A largely helical protein surface that mixes hydrocarbon side chains with charged ones poses a double problem in recognition. A partner must fit the nonpolar groups closely enough to exclude water, yet compensate any polar group it strips of solvent. The surface here belongs to Dnd system-associated protein 4 from Clostridia, possibly a single domain of it, and the partner is a 75-residue minibinder.

Target sequence: MDTPSKNPDRINITKKARELVSKIDETKYFGLQDNIISRSELFLFAMAIGADTIPTKLENTYPGGLILEKSIENRTKALMYALFIKNLEGKDLDEIAKKDAVYTMAQEYANTGFEIIEDYMGKKKDIDLIWDLLEELDSQYQSIIGV

Starting binder: MRRRRDDDELTAEEWKEEVEEALRDIDTPDSPEIPELVDELFEAARRDGIDPDVAVRLLLKRAALSLFRRSLRRS

Structure prediction before any mutation:
Amino acid sequence: MDTPSKNPDRINITKKARELVSKIDETKYFGLQDNIISRSELFLFAMAIGADTIPTKLENTYPGGLILEKSIENRTKALMYALFIKNLEGKDLDEIAKKDAVYTMAQEYANTGFEIIEDYMGKKKDIDLIWDLLEELDSQYQSIIGV
Amino acid sequence: MRRRRDDDELTAEEWKEEVEEALRDIDTPDSPEIPELVDELFEAARRDGIDPDVAVRLLLKRAALSLFRRSLRRS
Repeated sequence: MDTPSKNPDRINITKKARELVSKIDETKYFGLQDNIISRSELFLFAMAIGADTIPTKLENTYPGGLILEKSIENRTKALMYALFIKNLEGKDLDEIAKKDAVYTMAQEYANTGFEIIEDYMGKKKDIDLIWDLLEELDSQYQSIIGV
Repeated sequence: MRRRRDDDELTAEEWKEEVEEALRDIDTPDSPEIPELVDELFEAARRDGIDPDVAVRLLLKRAALSLFRRSLRRS
């Protein structure tokens, strides 16, 4: 009997999120067919959106996942680890370096992010989502530096 | 007994120490530079006096938004 792998080789998504990714591609919501955003970049975007909220466990995962692990840029992986480390406040430090835990948390934040993206797509304003995120980022940054 | 601060938040210096301890245990066989990149992220937060929790979220958003440079036509 094989033990579960502690070295994930891909990013998983739910079947529901996989349908959303297909809809994004069909409608060119983020211009995926024009190579404006890759699947790996969409994952980073979903994770960033979800990181301000509560992570959501993946239920009914899509076979084959979203992207291969080797397709993720090291900067993106570093952000996944940083997100994991900041969420360890008051938790067992022995879990810090486990790759499967880092990937699970990143996937759960991205899962919430996909739910938020789906809600925005119901409003049919793809550019508004990007501008809303920009305004939120600018507002948060200005409040930190005291402008 | 721990300090009885309401928010119990770590300073950037304390977060640097947490990151360094965590990085010694990182098992990431496919990219040895990831621990260094994580340390750089938290060092940037410390240098600017930004709470590391907030800094990570802002850096995530900044990285994600950079993907849409051509779609951003603000002038």

All structures and changes in binding described here are computed, not measured. Each mutant is made from the best binder so far, the current lead, and compared with it. The starting binder holds that role at first, although it cannot be placed reliably on the target.

Ala64Glu puts an acid into the binder's third helix, at a position with no assignable contacts. Modeling suggests that the binder loses affinity. Its placement remains uncertain, so the cause is unclear, though a carboxylate is much harder to bury than a methyl group.

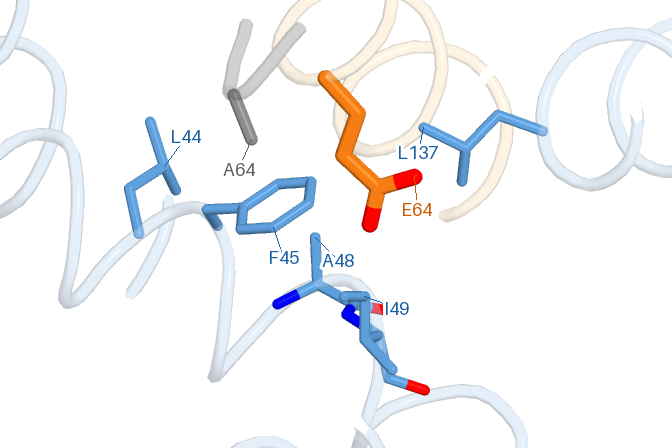
Ala64Glu near the target's Leu44, Phe45 and Ala48, with the old side chain gray, the new one orange and target residues blue. Throughout, dashed lines are the polar contacts of just the one model drawn; the text goes by what most predictions agree on, which may be fewer bonds.

Glu9Asp, in a loop, comes together with Asp53Glu, Val54Glu and Val56Phe in the third helix, none of the old residues having a known partner. This mutant is predicted to bind less avidly than the current lead. No dependable complex emerges, and the four effects cannot be separated.

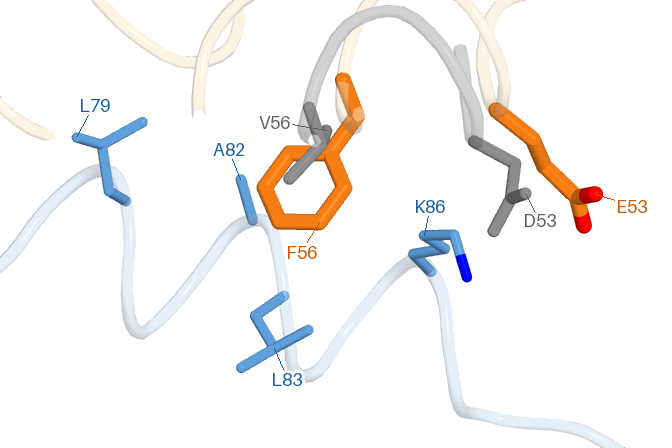
Val56Phe and Asp53Glu with the target's Leu79, Ala82, Leu83 and Lys86.

Leu60Ile moves a side-chain branch closer to the backbone of the third helix, again where contacts are undefined. The resulting sequence is predicted to bind more loosely. Isoleucine's lower helix propensity may contribute, but there is no trustworthy interface to inspect.

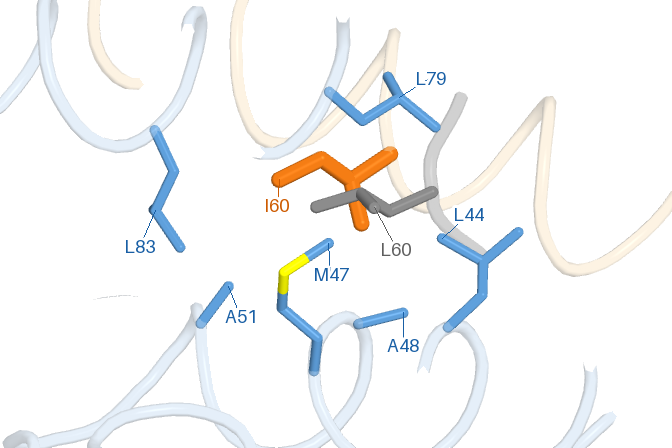
Leu60Ile with the target's Met47, Ala48, Leu79 and Leu83.

Ser66Ala removes a hydroxyl with no identified partner from the same helix. Introducing it leaves the computed affinity about the same. The binder still has no settled position, and the starting sequence remains the lead.

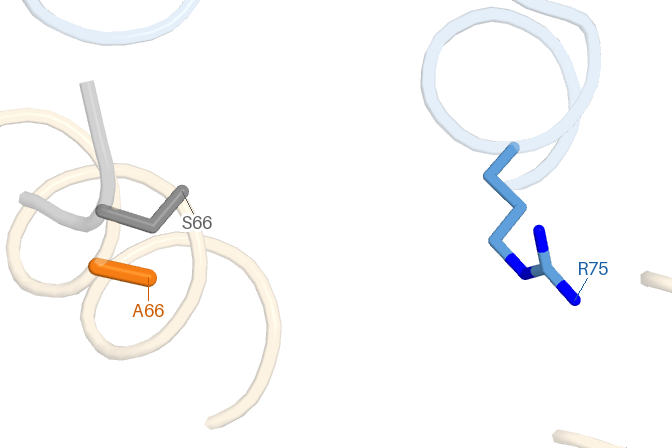
Ser66Ala beside the target's Arg75.

Leu67Gln replaces the adjacent leucine, also without assignable contacts, with an amide. In the model the binder gains affinity, and a credible complex appears. Gln67 lies against the target's Glu41 and forms a hydrogen bond to its backbone. A side chain able to both pack and hydrogen-bond plausibly suits this polar spot better than pure hydrocarbon. The mutant becomes the current lead.

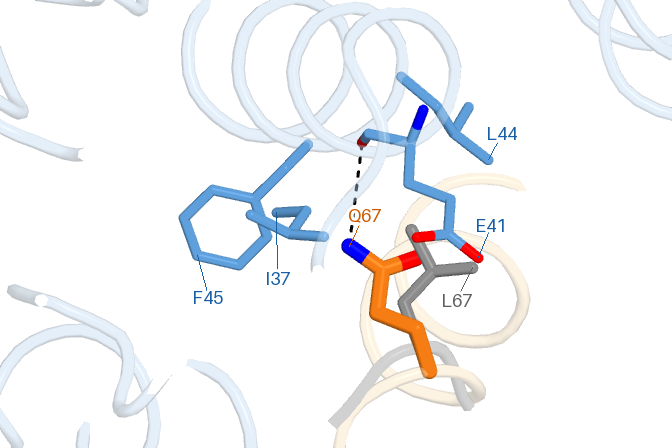
Leu67Gln with the target's Ile37, Glu41, Leu44 and Phe45.

Ser31Asp, Glu33Ser, Asp53Ser and Lys61Gln alter a set of polar contacts. The binder's Ser31 and Glu33 form hydrogen bonds to the target's Asn74. Its Asp53 makes a salt bridge with the target's Lys86, and its Lys61 makes another with Asp52 while resting on Leu137. The mutant is expected to bind far less avidly than the current lead. It can no longer be positioned with confidence. Removing the charges behind both salt bridges is a plausible cause, but no single mutation can be blamed.

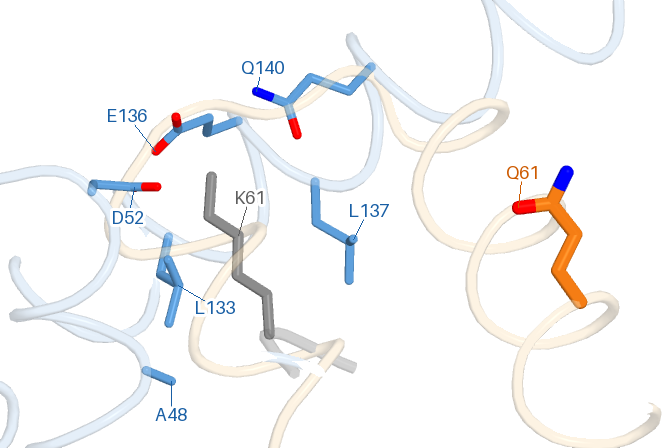
Lys61Gln, laid onto the earlier design's pose, with the target's Asp52, Glu136 and Leu137.

Leu41Ile changes a residue in the binder's second helix that touches the target's Ala78. The new sequence is predicted to bind more tightly. Ile41 keeps that contact and also reaches the target's Leu79 and Ala82, while the binder's Arg62 meets Leu137 and some contacts elsewhere lapse. The two isomers are equal in size, so shape is the likely explanation: isoleucine seems to fit the shallow surface left by the alanines. Ile41 joins Gln67 in the current lead.

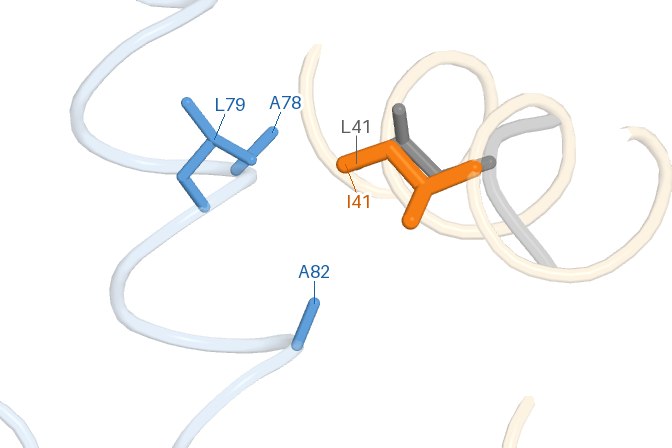
Leu41Ile against the target's Ala78, Leu79 and Ala82.

Pro35Gly affects a second-helix residue with no persistent target contact. Introducing it decreases the predicted affinity. Glycine makes no contact either, and small gains elsewhere, including a renewed hydrogen bond from the binder's Gln67, do not explain the loss. Trading the most constrained residue for the most flexible may loosen the start of this helix.

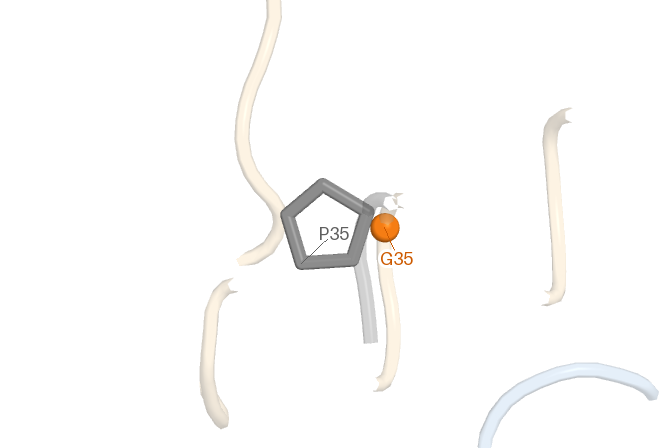
Pro35Gly, with no target residue close enough to be drawn.

Asp27Gln, Ile41Leu, Leu60Pro and Arg62His are combined next. The binder's Asp27 grazes the target's Lys99, Ile41 covers Ala78, Leu79 and Ala82, Leu60 sits on Ala48 and Leu79, and Arg62 leans on Leu137. Modeling suggests a large loss of affinity, and the binder shifts. Gln27 has no steady partner, Leu41 retains only the target's Leu79, and His62 scarcely reaches Leu137. Pro60 meets the target's Met47, Ala48 and Leu83, but a proline within a helix removes a backbone hydrogen bond. That disruption and the reversal at position 41 are both suspects.

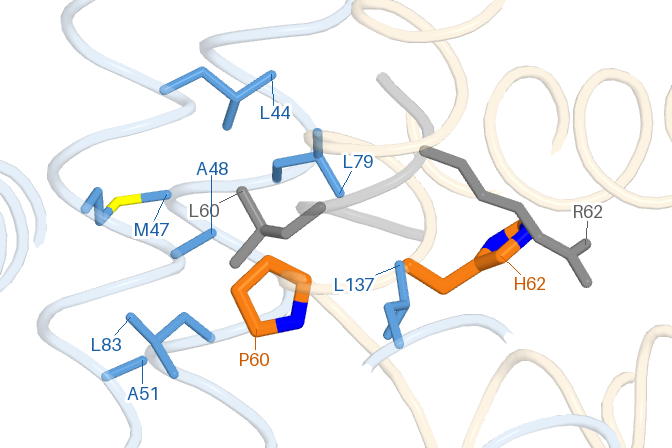
Leu60Pro and Arg62His with the target's Met47, Ala48, Leu83 and Leu137.

Arg74Ile replaces a residue near the binder's C-terminus that has no lasting hold on the target. The mutant is expected to bind about as well as the current lead. Ile74 only brushes the target's Leu134, presumably burying too little surface to matter, and is not kept.

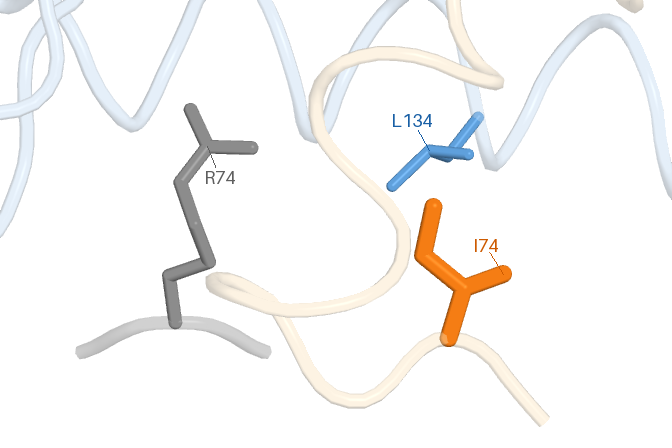
Arg74Ile near the target's Leu134, with the old binder laid onto the new pose.

Phe42Met exchanges a ring in the second helix, packed against the target's Ala82 and Ile85, for a flexible chain. This sequence is computed to bind much more loosely. Met42 hardly touches either residue, the binder moves, and its first helix loses contacts with the target's Ile85 and Ile96. The broad, rigid ring probably supports the surrounding interface as well as making contacts of its own.

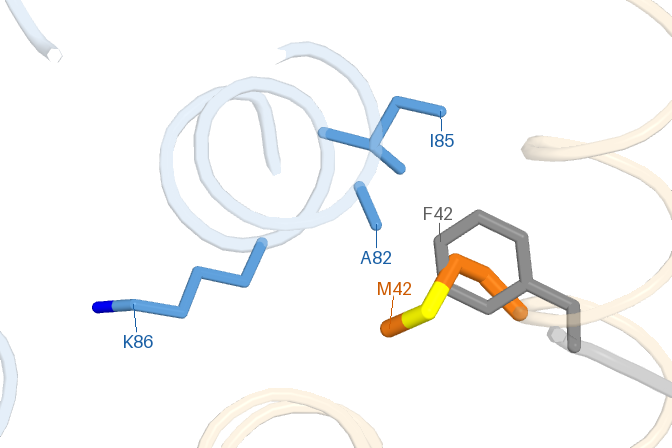
Phe42Met with the target's Ala82, Ile85 and Lys86.

Phe42Asn puts a short amide in place of the same ring over the target's Ala82 and Ile85. Introducing it sharply decreases the predicted affinity, and no reliable complex remains. Asparagine presumably leaves the space unfilled, and these nonpolar side chains offer its amide no hydrogen bonds.

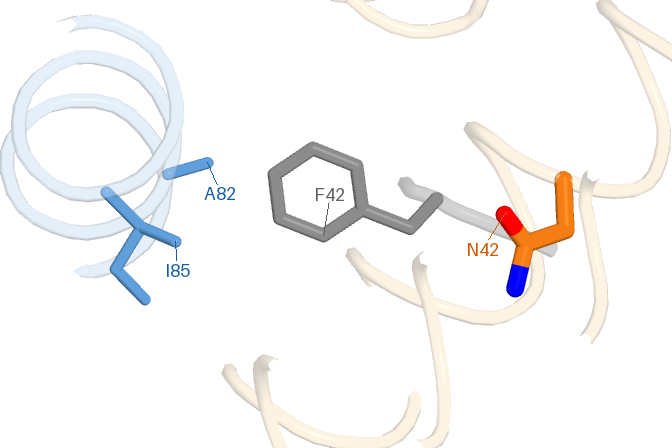
Phe42Asn with the target's Ala82 and Ile85.

Met1His, Lys16Arg, Ile26Met and Asp39Ala arrive together. Of the old residues, only Ile26, in the loop between the binder's first two helices, steadily touches the target, at Tyr81 and Ala97. Modeling suggests a large gain in affinity. Met26 lies on the target's Ala97 and Lys99, while the other new residues stay clear. Nearby, the binder's Asp30 gains packing with the target's Lys77 and its Ala22 with Leu93, although a few other contacts fade. Methionine may seat the loop better, and alanine may stabilize the second helix, but neither effect is isolated. All four mutations pass into the current lead.

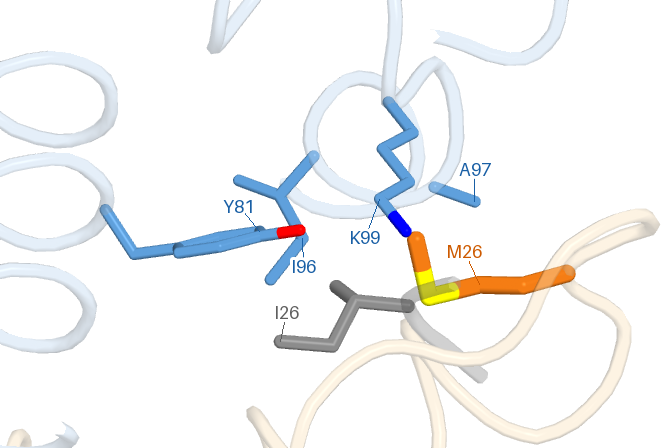
Ile26Met with the target's Tyr81, Ala97 and Lys99, the old binder laid onto the new pose.

Ser31Gln lengthens a loop residue that forms hydrogen bonds to the target's Asn74 and Lys77. The mutant is predicted to bind far less avidly than the current lead. Gln31 merely rests on Lys77, and the binder's Met26 and Thr28 lose the target's Lys99. A short hydroxyl-bearing side chain seems to match a spacing that glutamine overshoots.

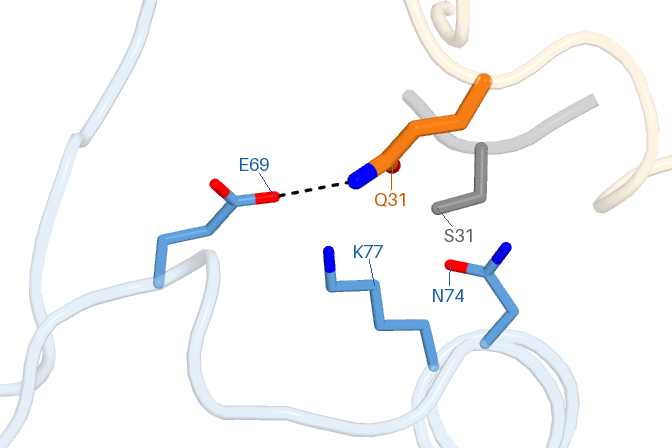
Ser31Gln with the target's Glu69, Asn74 and Lys77.

Asp30Glu is accompanied by Arg47Leu, Leu60Met and Lys61Thr. The binder's Asp30, though close to the like-charged Glu69 of the target, pairs with Lys77 and forms hydrogen bonds to Tyr81 and Tyr103. Arg47 skims the target's Ile144, Leu60 sits on Ala48 and Leu79, and Lys61 bridges Asp52 and Glu136 while touching Leu137. The sequence is predicted to bind much more loosely. Glu30 keeps the polar bonds and adds a salt bridge to the target's Lys99, and Met60 extends to Met47 and Leu83. However, Leu47 makes no steady contact, Thr61 loses both salt bridges, and the loop residues around Glu30 lose some of their grip. The missing charge or the disturbed loop could each outweigh the new contacts.

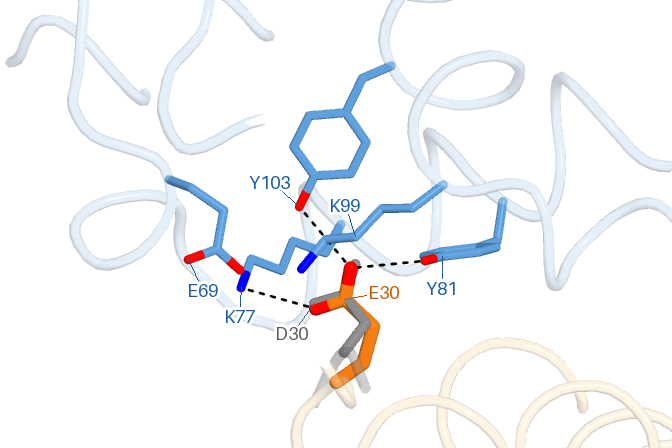
Asp30Glu with the target's Glu69, Lys77, Tyr81, Lys99 and Tyr103.

Pro29Leu changes a loop residue whose backbone forms a hydrogen bond to the target's Lys99. Introducing it greatly decreases the computed affinity. Leu29 has no steady contact, and the neighboring Asp30 lets go of the target's Tyr81 and loses its packing on Lys99. Proline probably holds the loop in the shape that these interactions require.

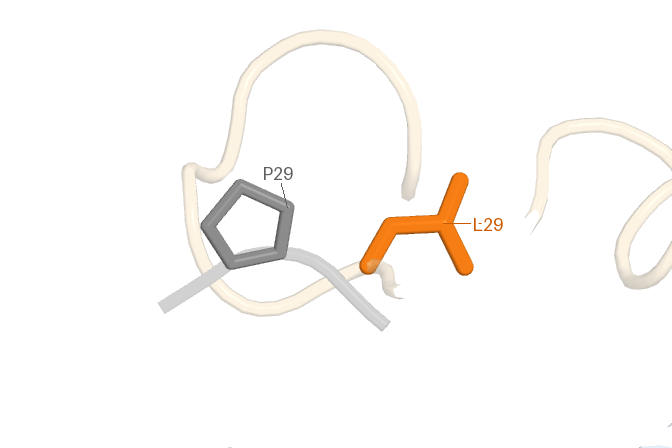
Pro29Leu, with no target residue within drawing range.

Ala12Glu adds a charge to the binder's first helix, at a position with no stable target contact. In the model the binder loses a great deal of affinity. Glu12 does not engage the target either, yet the binder's Trp15 leaves the target's Ile85, and its Met26 and Pro29 leave Lys99. The effect appears indirect, and the contacts do not reveal its origin.

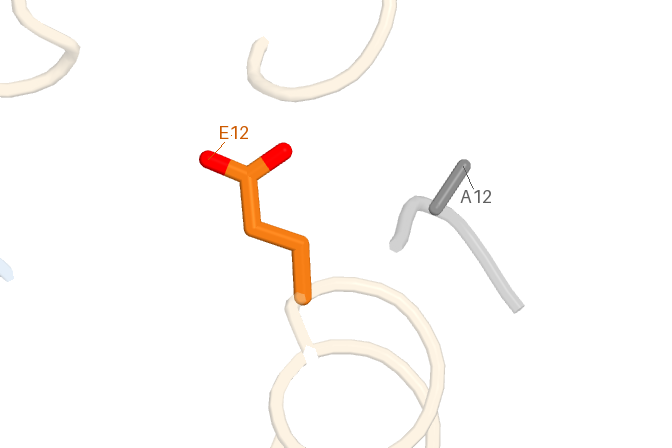
Ala12Glu, with the old binder laid onto the new pose and no target residue near enough to show.

Phe42Leu substitutes a branched aliphatic group for the ring, which in this lead touches the target's Ala82, Ile85 and Lys86. The mutant is expected to bind far less avidly than the current lead. Leu42 keeps Ala82 and Ile85 but misses Lys86. The binder's Trp15, Thr28 and Pro29 also lose contacts, despite a new salt bridge between its Arg57 and the target's Asp52. Taken with methionine and asparagine, leucine suggests that the position needs the size and shape of the ring, and that hydrophobicity alone is insufficient.

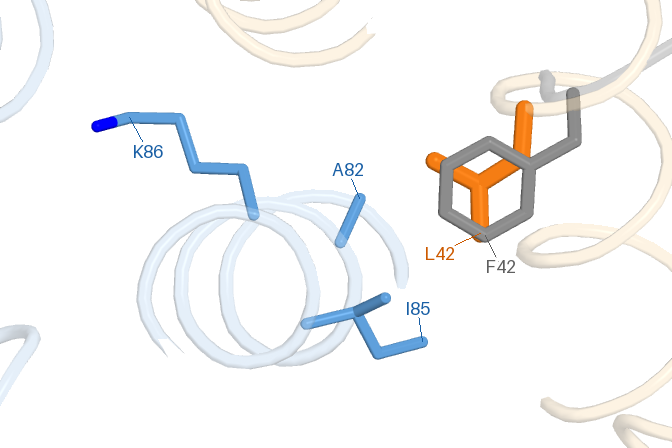
Phe42Leu with the target's Ala82, Ile85 and Lys86.

The best design overall carries Leu67Gln, Leu41Ile, Met1His, Lys16Arg, Ile26Met and Asp39Ala. It is predicted to bind far better than the starting sequence, through a confidently modeled interface.

Final binder: HRRRRDDDELTAEEWREEVEEALRDMDTPDSPEIPELVAEIFEAARRDGIDPDVAVRLLLKRAALSQFRRSLRRS

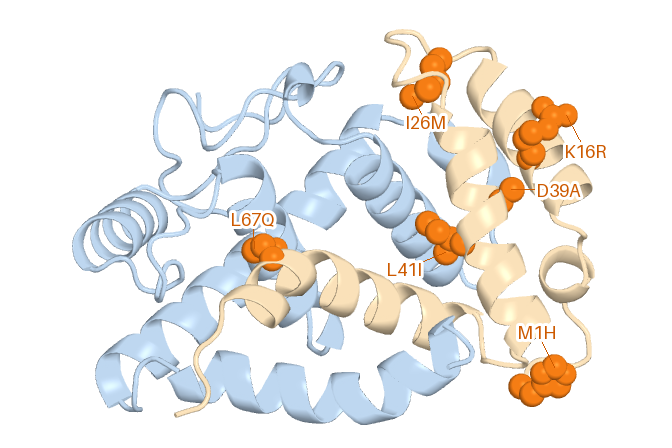
The whole final complex, with the target pale blue, the binder pale orange and the side chains that differ from the start as orange spheres.

The predictions favor a closely fitted nonpolar center. The binder's second helix should offer a beta-branched Ile41 to the target's Ala78, Leu79 and Ala82, and an aromatic Phe42 to Ala82, Ile85 and Lys86. In the model, the third helix extends this surface with Leu60, Ala64, Leu65 and Phe68 over the target's Leu44, Phe45, Ala48 and Leu137, although these positions are less well tested. The first helix adds Trp15, Ala22 and Leu23 against the target's Ile85, Leu93 and Ile96.

Around that center, the predictions favor precisely placed polar groups. The binder's loop needs a rigid Pro29 and a small Ser31, flanking an acidic Asp30, to engage the target's Asn74, Lys77, Tyr81 and Lys99. Gln67 suits the spot beside the target's Glu41. A positive Lys61 complements the target's Asp52 and Glu136, and Met26 fits against Ala97 and Lys99, though both are judged only in combination with other mutations. The models disfavor smaller side chains at binder position 42, a longer one at 31, replacement of Pro29 or Pro35, and glutamate at 12 or 64. Even a residue that does not touch the target may help hold the others in place.